Mutating a minibinder against a JAB domain-containing protein

The target is a JAB domain-containing protein from Faecalibacterium.

Target sequence: MLITESLYNLLYNLPSAPPEMGGLLGQSKNTINTIFVDSGKISFRKSCQYVPNELLLNQTISDWDAQGIIFKGIFHTHKEGHGCQCLSSADIVYIRSIMNAYVKKLYFPIVIPHTGVFPYLAVYDQLSGLSITPEELNLTL

Starting minibinder: MRSEEIARAALEAQREQPGLSVQVRVDGDEIHVSLTLAVDDDGDGVEIDVPALADREELRAILRELEAERARELARRRRRRQ

A model of the two together, with the target as the first chain:
């Protein structure tokens, strides 16, 4: 996953979970250079989990398309701790629901504030189904 | 690096202001920040761009303005429901 150093620093310095935060990653010129950090619905909150606002996210993806910004993934934060770099079972369910509705290839990074950014690549293939694999993080200016 | 500091301040403010969304776009050495404050659960929001030369006091003033605009829009929606 190729991201600008400035966006990496903003993700690295997000407020610590809990509560979890999340949002969209946008690409221009082959680099993730845009983030949209979701509003979070107050009336609907799960124990420390990020629950995306699908309506707001879909509006943002459409606005990005009109600006030439390519939707590339959805990040969310995890608290620090052993095993927190991994996708939870709830995360996998959410990724599966998204891949049925969107492009065949998206990043789902886990952000652990003040620790790092841990990218996962989800690929949907009609023959082999959904695969989710860790990816390298690469920074650029 | 005023623009990066302002983006961080906006992201920090998001924790304390329910319904606040923050967009950050990096374009070379420029950082563009825009704020959206949701009016209710329907996804509509009041949007404002943060000026490139804004400081933390200007950001606070923008956040207060967004909240005031949300309050006015909520009042408008209640009147339409009567």

All structures and binding outcomes here are computed, and none has been tested by experiment.

After V22A and Q23S, the binder is predicted to bind far more loosely than the starting design, which remains the current lead. Ala22 keeps its backbone pairing with target Val37. Gln23, however, lay against target Thr34 and Phe36 and hydrogen-bonded to Trp64, whereas the shorter Ser23 only grazes the target. Lost reach is a plausible cause, though the two mutations are not separated.

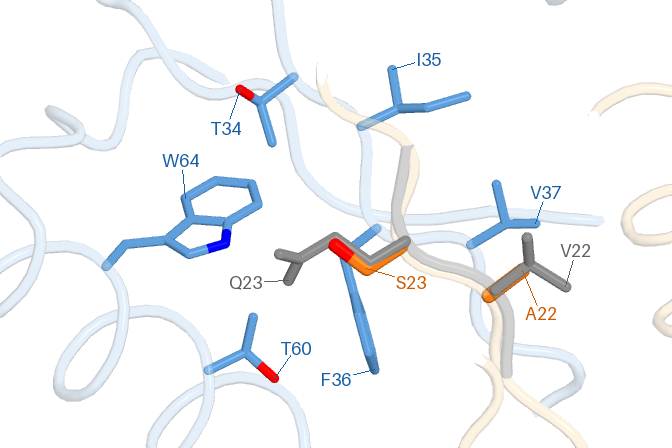
Q23S and V22A near target Thr34, Phe36, Val37 and Trp64, with old side chains gray, new ones orange and target residues blue. Dashes in these pictures mark polar contacts in a single prediction; the discussion ignores those that don't recur across predictions.

Carrying L11F and V26D, the binder is predicted to attach with about equal firmness. Phe11 retains the leucine's contacts with target Leu10, Leu14 and Val37 and adds Pro15. Asp26 trades contact with target Ser6 for a hydrogen bond to Thr4, keeping the backbone pairing with Asn33. Neither is carried forward.

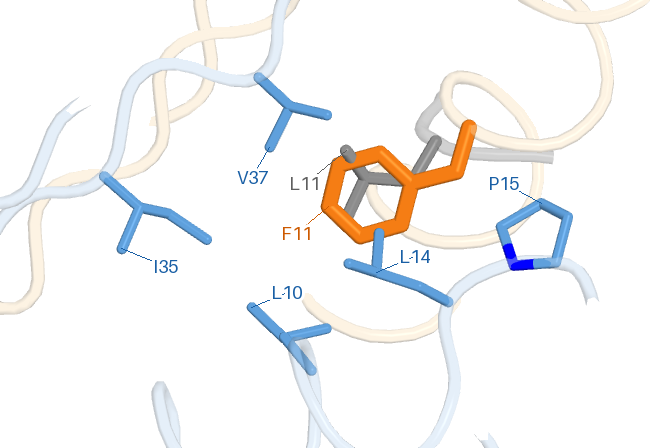
L11F beside target Leu10, Leu14, Pro15 and Val37.

Modeled together, Q14K and V26A appear to leave binding essentially unaffected. Lys14 gives up the glutamine's hydrogen bonds to the target backbone at Val37 and Asp38 but forms one with Ser39. Ala26 loses target Ser6 and Leu7 yet still pairs with Asn33, suggesting that its backbone matters more than its side chain. The lead is unchanged.

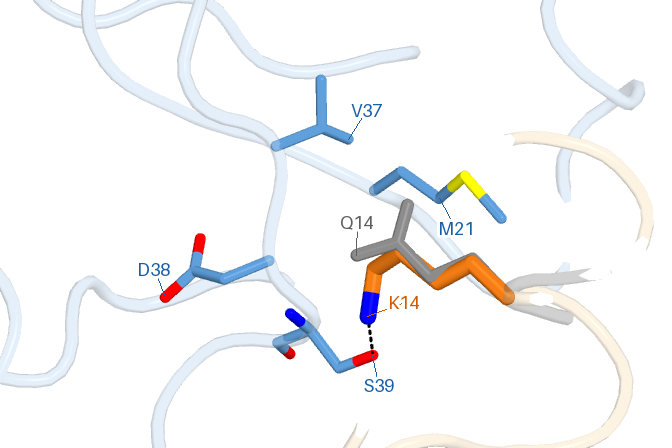
Q14K beside target Val37, Asp38 and Ser39.

After Q14L and G45I, the binder is predicted to bind tighter, and this mutant becomes the current lead. Leu14 replaces the glutamine's hydrogen bonds with nonpolar contact against target Met21 and Val37, while its backbone bonds to Arg45. Ile45 only brushes target Leu56, where glycine made no steady contact. Covering the hydrophobic patch may explain the gain, but neither mutation is tested alone.

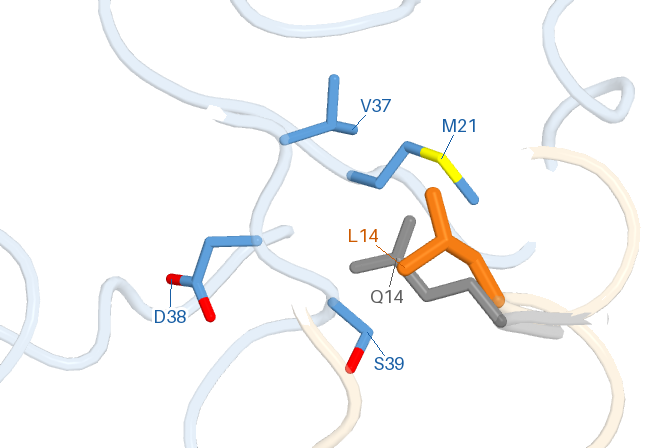
Q14L beside target Met21 and Val37.

Carrying E4F and S21G, the binder is expected to hold about as firmly as the lead. Phe4 settles against target Ser6, Asn9 and Leu10, which the glutamate scarcely reached. Gly21 forfeits the serine's contact with target Phe36 and its hydrogen bond to Asp38. Gain and loss may cancel, and neither mutation is kept.

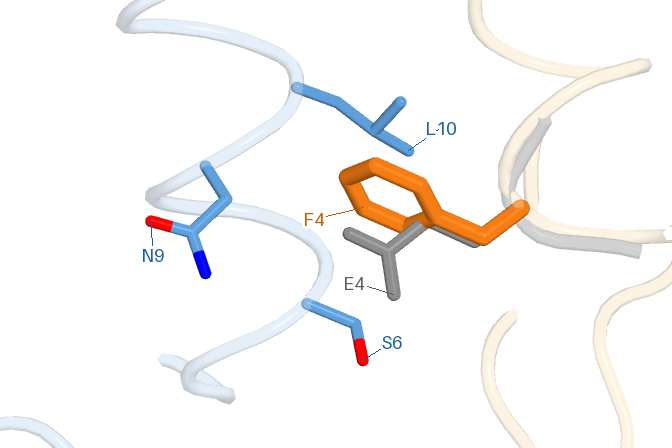
E4F beside target Ser6, Asn9 and Leu10.

In the model, R15Q with V39Y appears to make little difference to binding. Gln15 still touches target Pro15 but lacks the arginine's hydrogen bond to the Ser16 backbone, which thus seems dispensable. Tyr39, like the valine, hardly meets target Ile42. The lead stands.

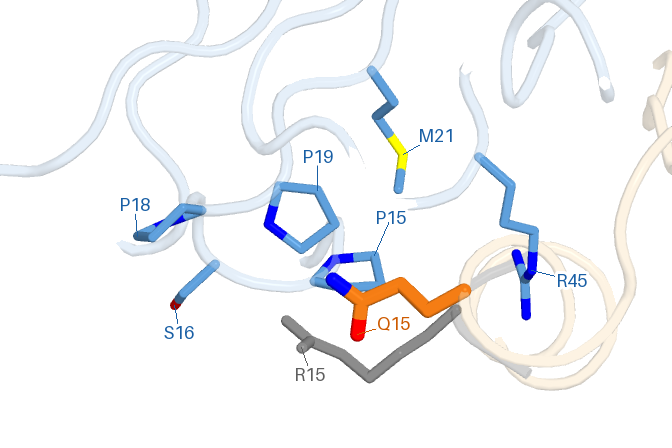
R15Q near target Pro15, Ser16 and Arg45.

After L11N and L14Y, the binder is expected to bind much more loosely, and both are discarded. Asn11 leaves target Leu10, Leu14 and Val37 and touches only Pro15. Tyr14 keeps target Met21 and reaches Pro15 and Ser39, but also loses Val37, and binder Arg15 loses its hold on Pro15 and Ser16. More polar side chains probably cover this hydrophobic surface poorly.

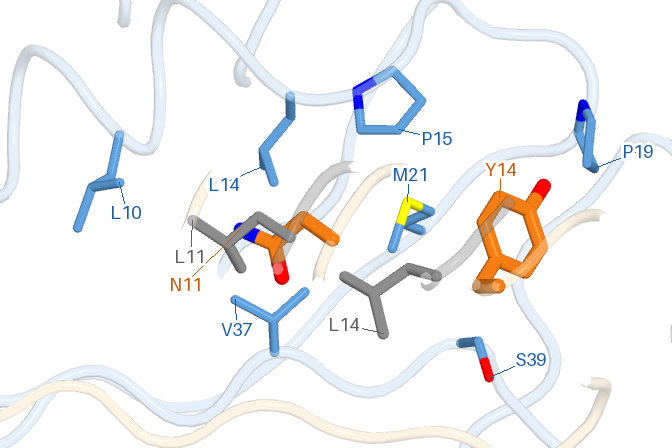
L11N and L14Y near target Leu10, Leu14, Pro15, Met21 and Val37.

Carrying L14I and V26I, the binder should attach with much the same predicted firmness. Ile14 preserves contact with target Met21 and Val37 and adds Ser39, while Ile26 adds target Ser6 to Leu7. Elsewhere, binder Gln23 loses target Phe36 and binder Val24 loses Leu7. These conservative changes are tolerated but not adopted.

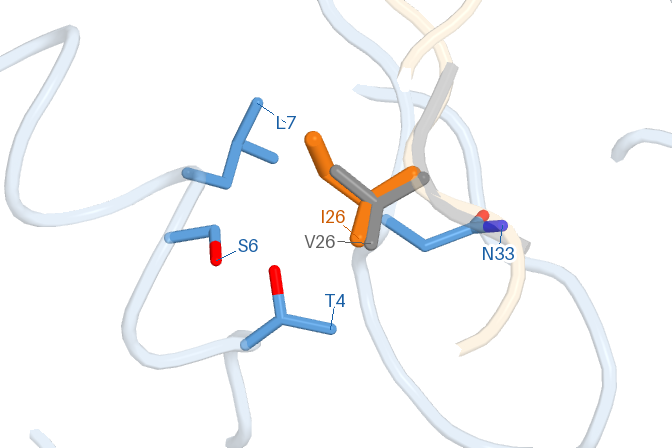
V26I beside target Ser6, Leu7 and Asn33.

When V39S and D41E are modeled, they appear to enhance binding, and this mutant becomes the current lead. Val39 hardly reached target Ile42, whereas Ser39 makes a backbone hydrogen bond to Asn53. Glu41 only skims target Leu55, giving up the aspartate's contacts with Lys41, Ile42 and Ser43, but binder Asp40 holds those residues in the new lead. Binder Pro18 also gains target Ile42, and binder Ala38 gains Leu56. The benefit may come from the loop settling differently as a whole.

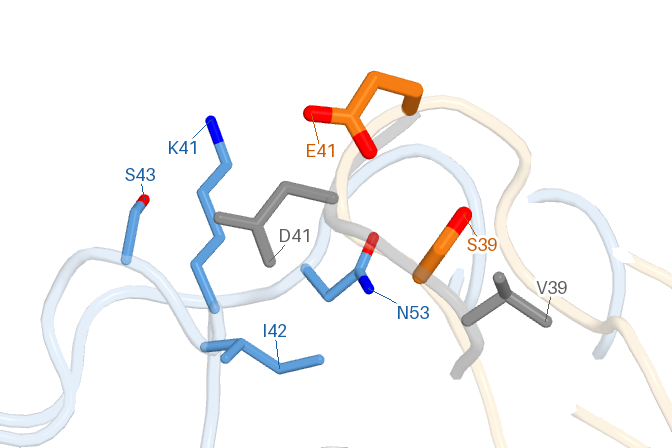
D41E and V39S near target Lys41, Ile42, Ser43 and Asn53.

After R8H and D42N, the binder is predicted to bind more loosely, so the lead stays. His8 touches target Asn13 as the arginine did, and Asn42 keeps the backbone hydrogen bond to target Gln59. Both mutations remove a charge, but the contacts do not explain the decline.

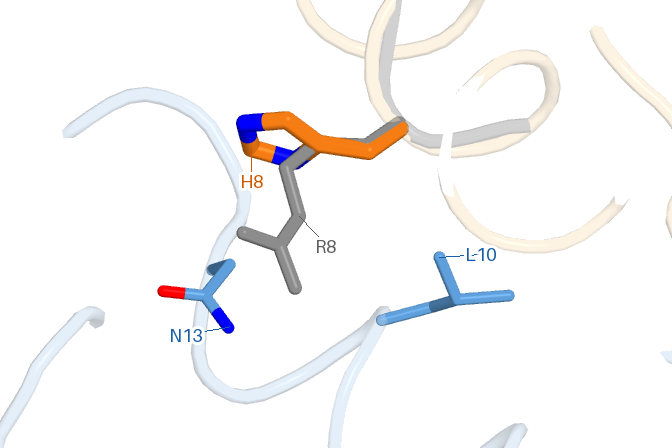
R8H beside target Leu10 and Asn13.

Carrying Q23W and S39F, the binder is predicted to attach far less firmly, and the mutant is dropped. Trp23 touches target Thr34, Trp64 and Gln67 but loses Phe36 and the hydrogen bond to Trp64. Phe39 loses the bond to target Asn53 and finds no lasting partner. Binder Val24 also slips from target Leu7 and Leu10, so the added bulk may disturb the fit more widely.

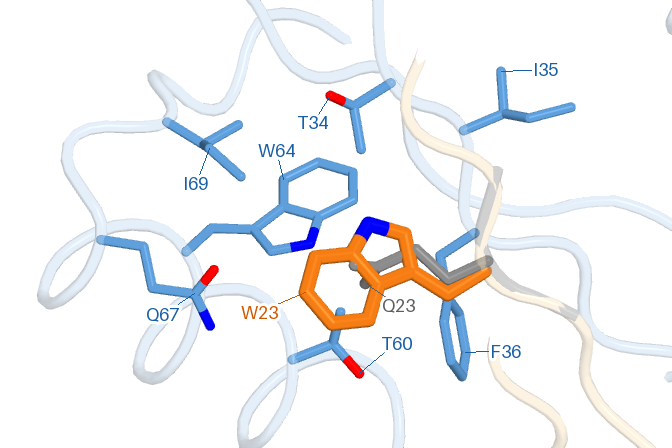
Q23W near target Thr34, Phe36, Trp64 and Gln67.

Modeling R8D with D44L suggests impaired binding, and neither is retained. Asp8 touches target Leu10 instead of Asn13. Leu44 removes a like-charge approach to target Asp63, but also loses the backbone hydrogen bond to Gln59 and all steady contact. Both mutants that replace binder Arg8 fare worse, although each also removes an aspartate, leaving the cause open.

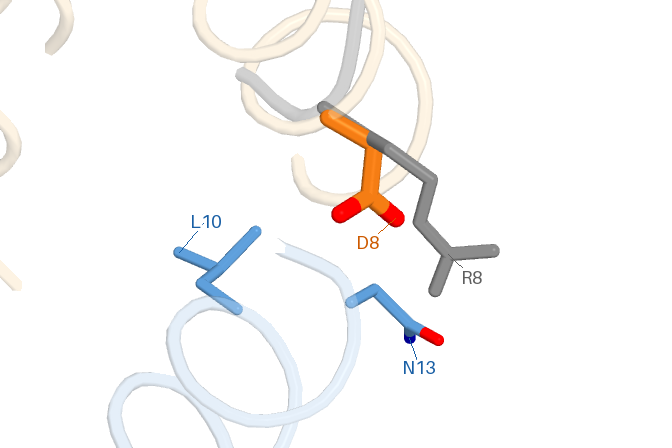
R8D beside target Leu10 and Asn13.

After R15A and A38L, the binder is expected to bind far more loosely, and the lead is kept. Ala15 touches target Pro15 without bonding to Ser16, a loss tolerated earlier with glutamine. Leu38 meets target Leu56 as the alanine did, but neighboring Ser39 and Asp40 lose target Asn53 and Lys41, and binder Ser21 loses its bond to Asp38. The larger leucine may displace the loop, though Ala15 could share the blame.

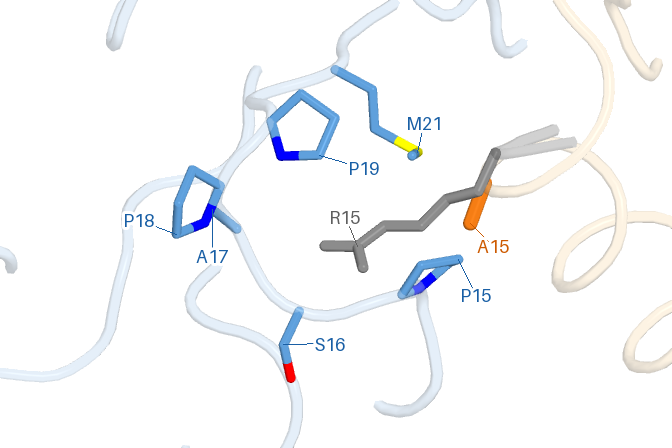
R15A near target Pro15, Ser16 and Pro19.

Carrying Q23L and E41F, the binder is expected to hold much less firmly, so both are set aside. Leu23 touches target Phe36 and Trp64, but loses Thr34 and has no side-chain group for hydrogen bonding. Phe41 makes no stable contact, and binder Asp42 and Asp44 both lose their backbone bonds to target Gln59. Either site could be responsible.

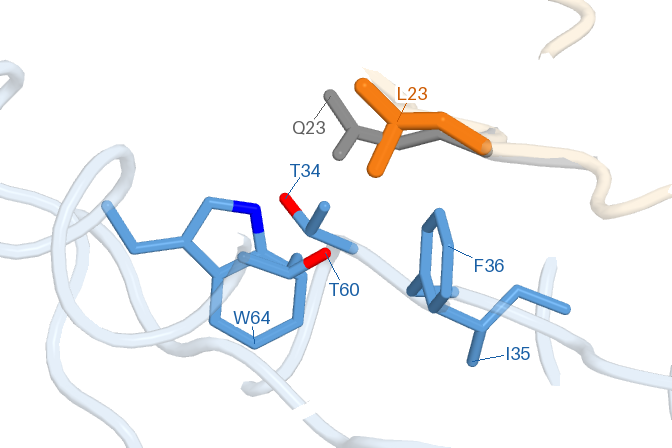
Q23L near target Thr34, Phe36 and Trp64.

Modeled as a pair, D40Y and R70W appear to impair binding severely, and the lead is unchanged. Asp40 hydrogen-bonded to the target backbone at Ile42 and Ser43 and to the Ser43 side chain. Tyr40 rests against target Lys41 and Asn53 without these bonds, and binder Ser39 and Asp42 lose their backbone bonds to target Asn53 and Gln59. Arg70 scarcely reached the target and Trp70 makes no steady contact, so the missing aspartate is the likelier cause.

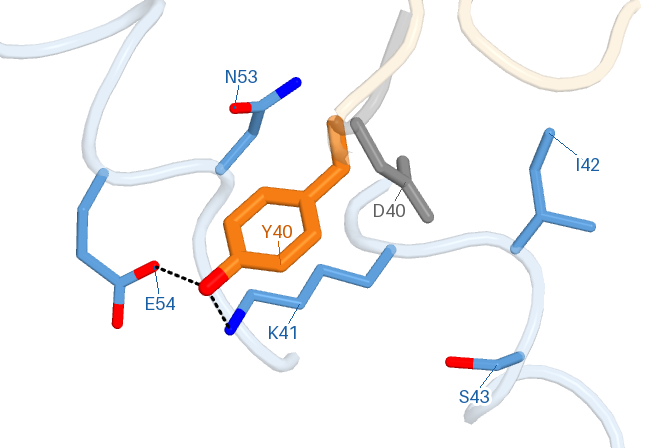
D40Y near target Lys41, Ile42, Ser43 and Asn53.

After V24E and V26Y, the binder is predicted to bind far more loosely, and the model cannot place it reliably on the target. In the lead, Val24 nestles among target Leu7, Leu10 and Ile35, where a carboxylate would probably be costly to bury. Position 26 has accepted aspartate, alanine and isoleucine, but tyrosine may be too large. Neither mutation is kept.

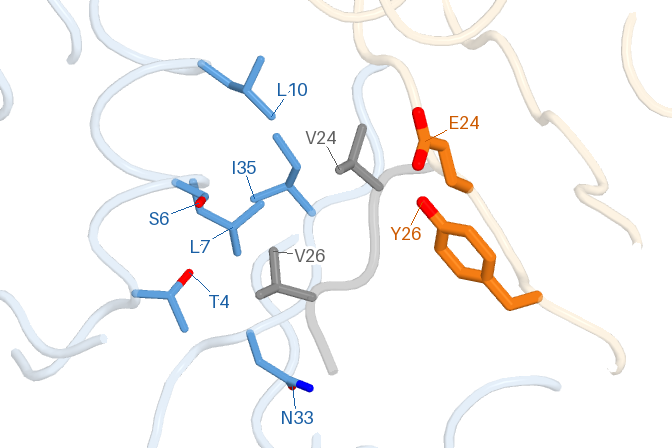
V24E and V26Y laid onto the lead's pose, near target Thr4, Leu7, Leu10, Asn33 and Ile35.

The best design overall carries Q14L, V39S, D41E and G45I. It has a confidently modeled interface and is predicted to bind far better than the starting design.

Final sequence: MRSEEIARAALEALREQPGLSVQVRVDGDEIHVSLTLASDEDGDIVEIDVPALADREELRAILRELEAERARELARRRRRRQ

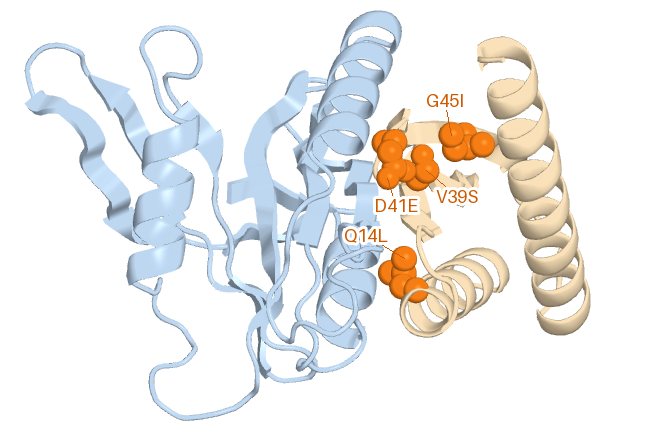
The final complex, with the target pale blue, the binder pale orange and side chains that differ from the start as orange spheres.

The predictions favor a binder whose strand pairs through positions 22, 24 and 26 with target Val37, Ile35 and Asn33. Hydrophobic side chains suit the adjoining surface: valine at 24, leucine or phenylalanine at 11, and leucine or isoleucine at 14, together covering target Leu7, Leu10, Leu14, Met21 and Val37. Position 26 accepts several small or medium residues. Glutamine is favored at 23, where it bonds to target Trp64, since every mutant replacing it fares far worse.

Around the binder's loop, the predictions favor small residues at 38 and 39 and an aspartate at 40 to bond with target Ile42 and Ser43. Backbone bonds to target Asn53 and Gln59, and the binder's Arg8, also seem worth preserving. The changes to avoid are polar side chains at 11 and 24 and bulky hydrophobic ones at 38 through 41 in the final loop arrangement. Because all mutations come in pairs, each preference for a single position remains an inference.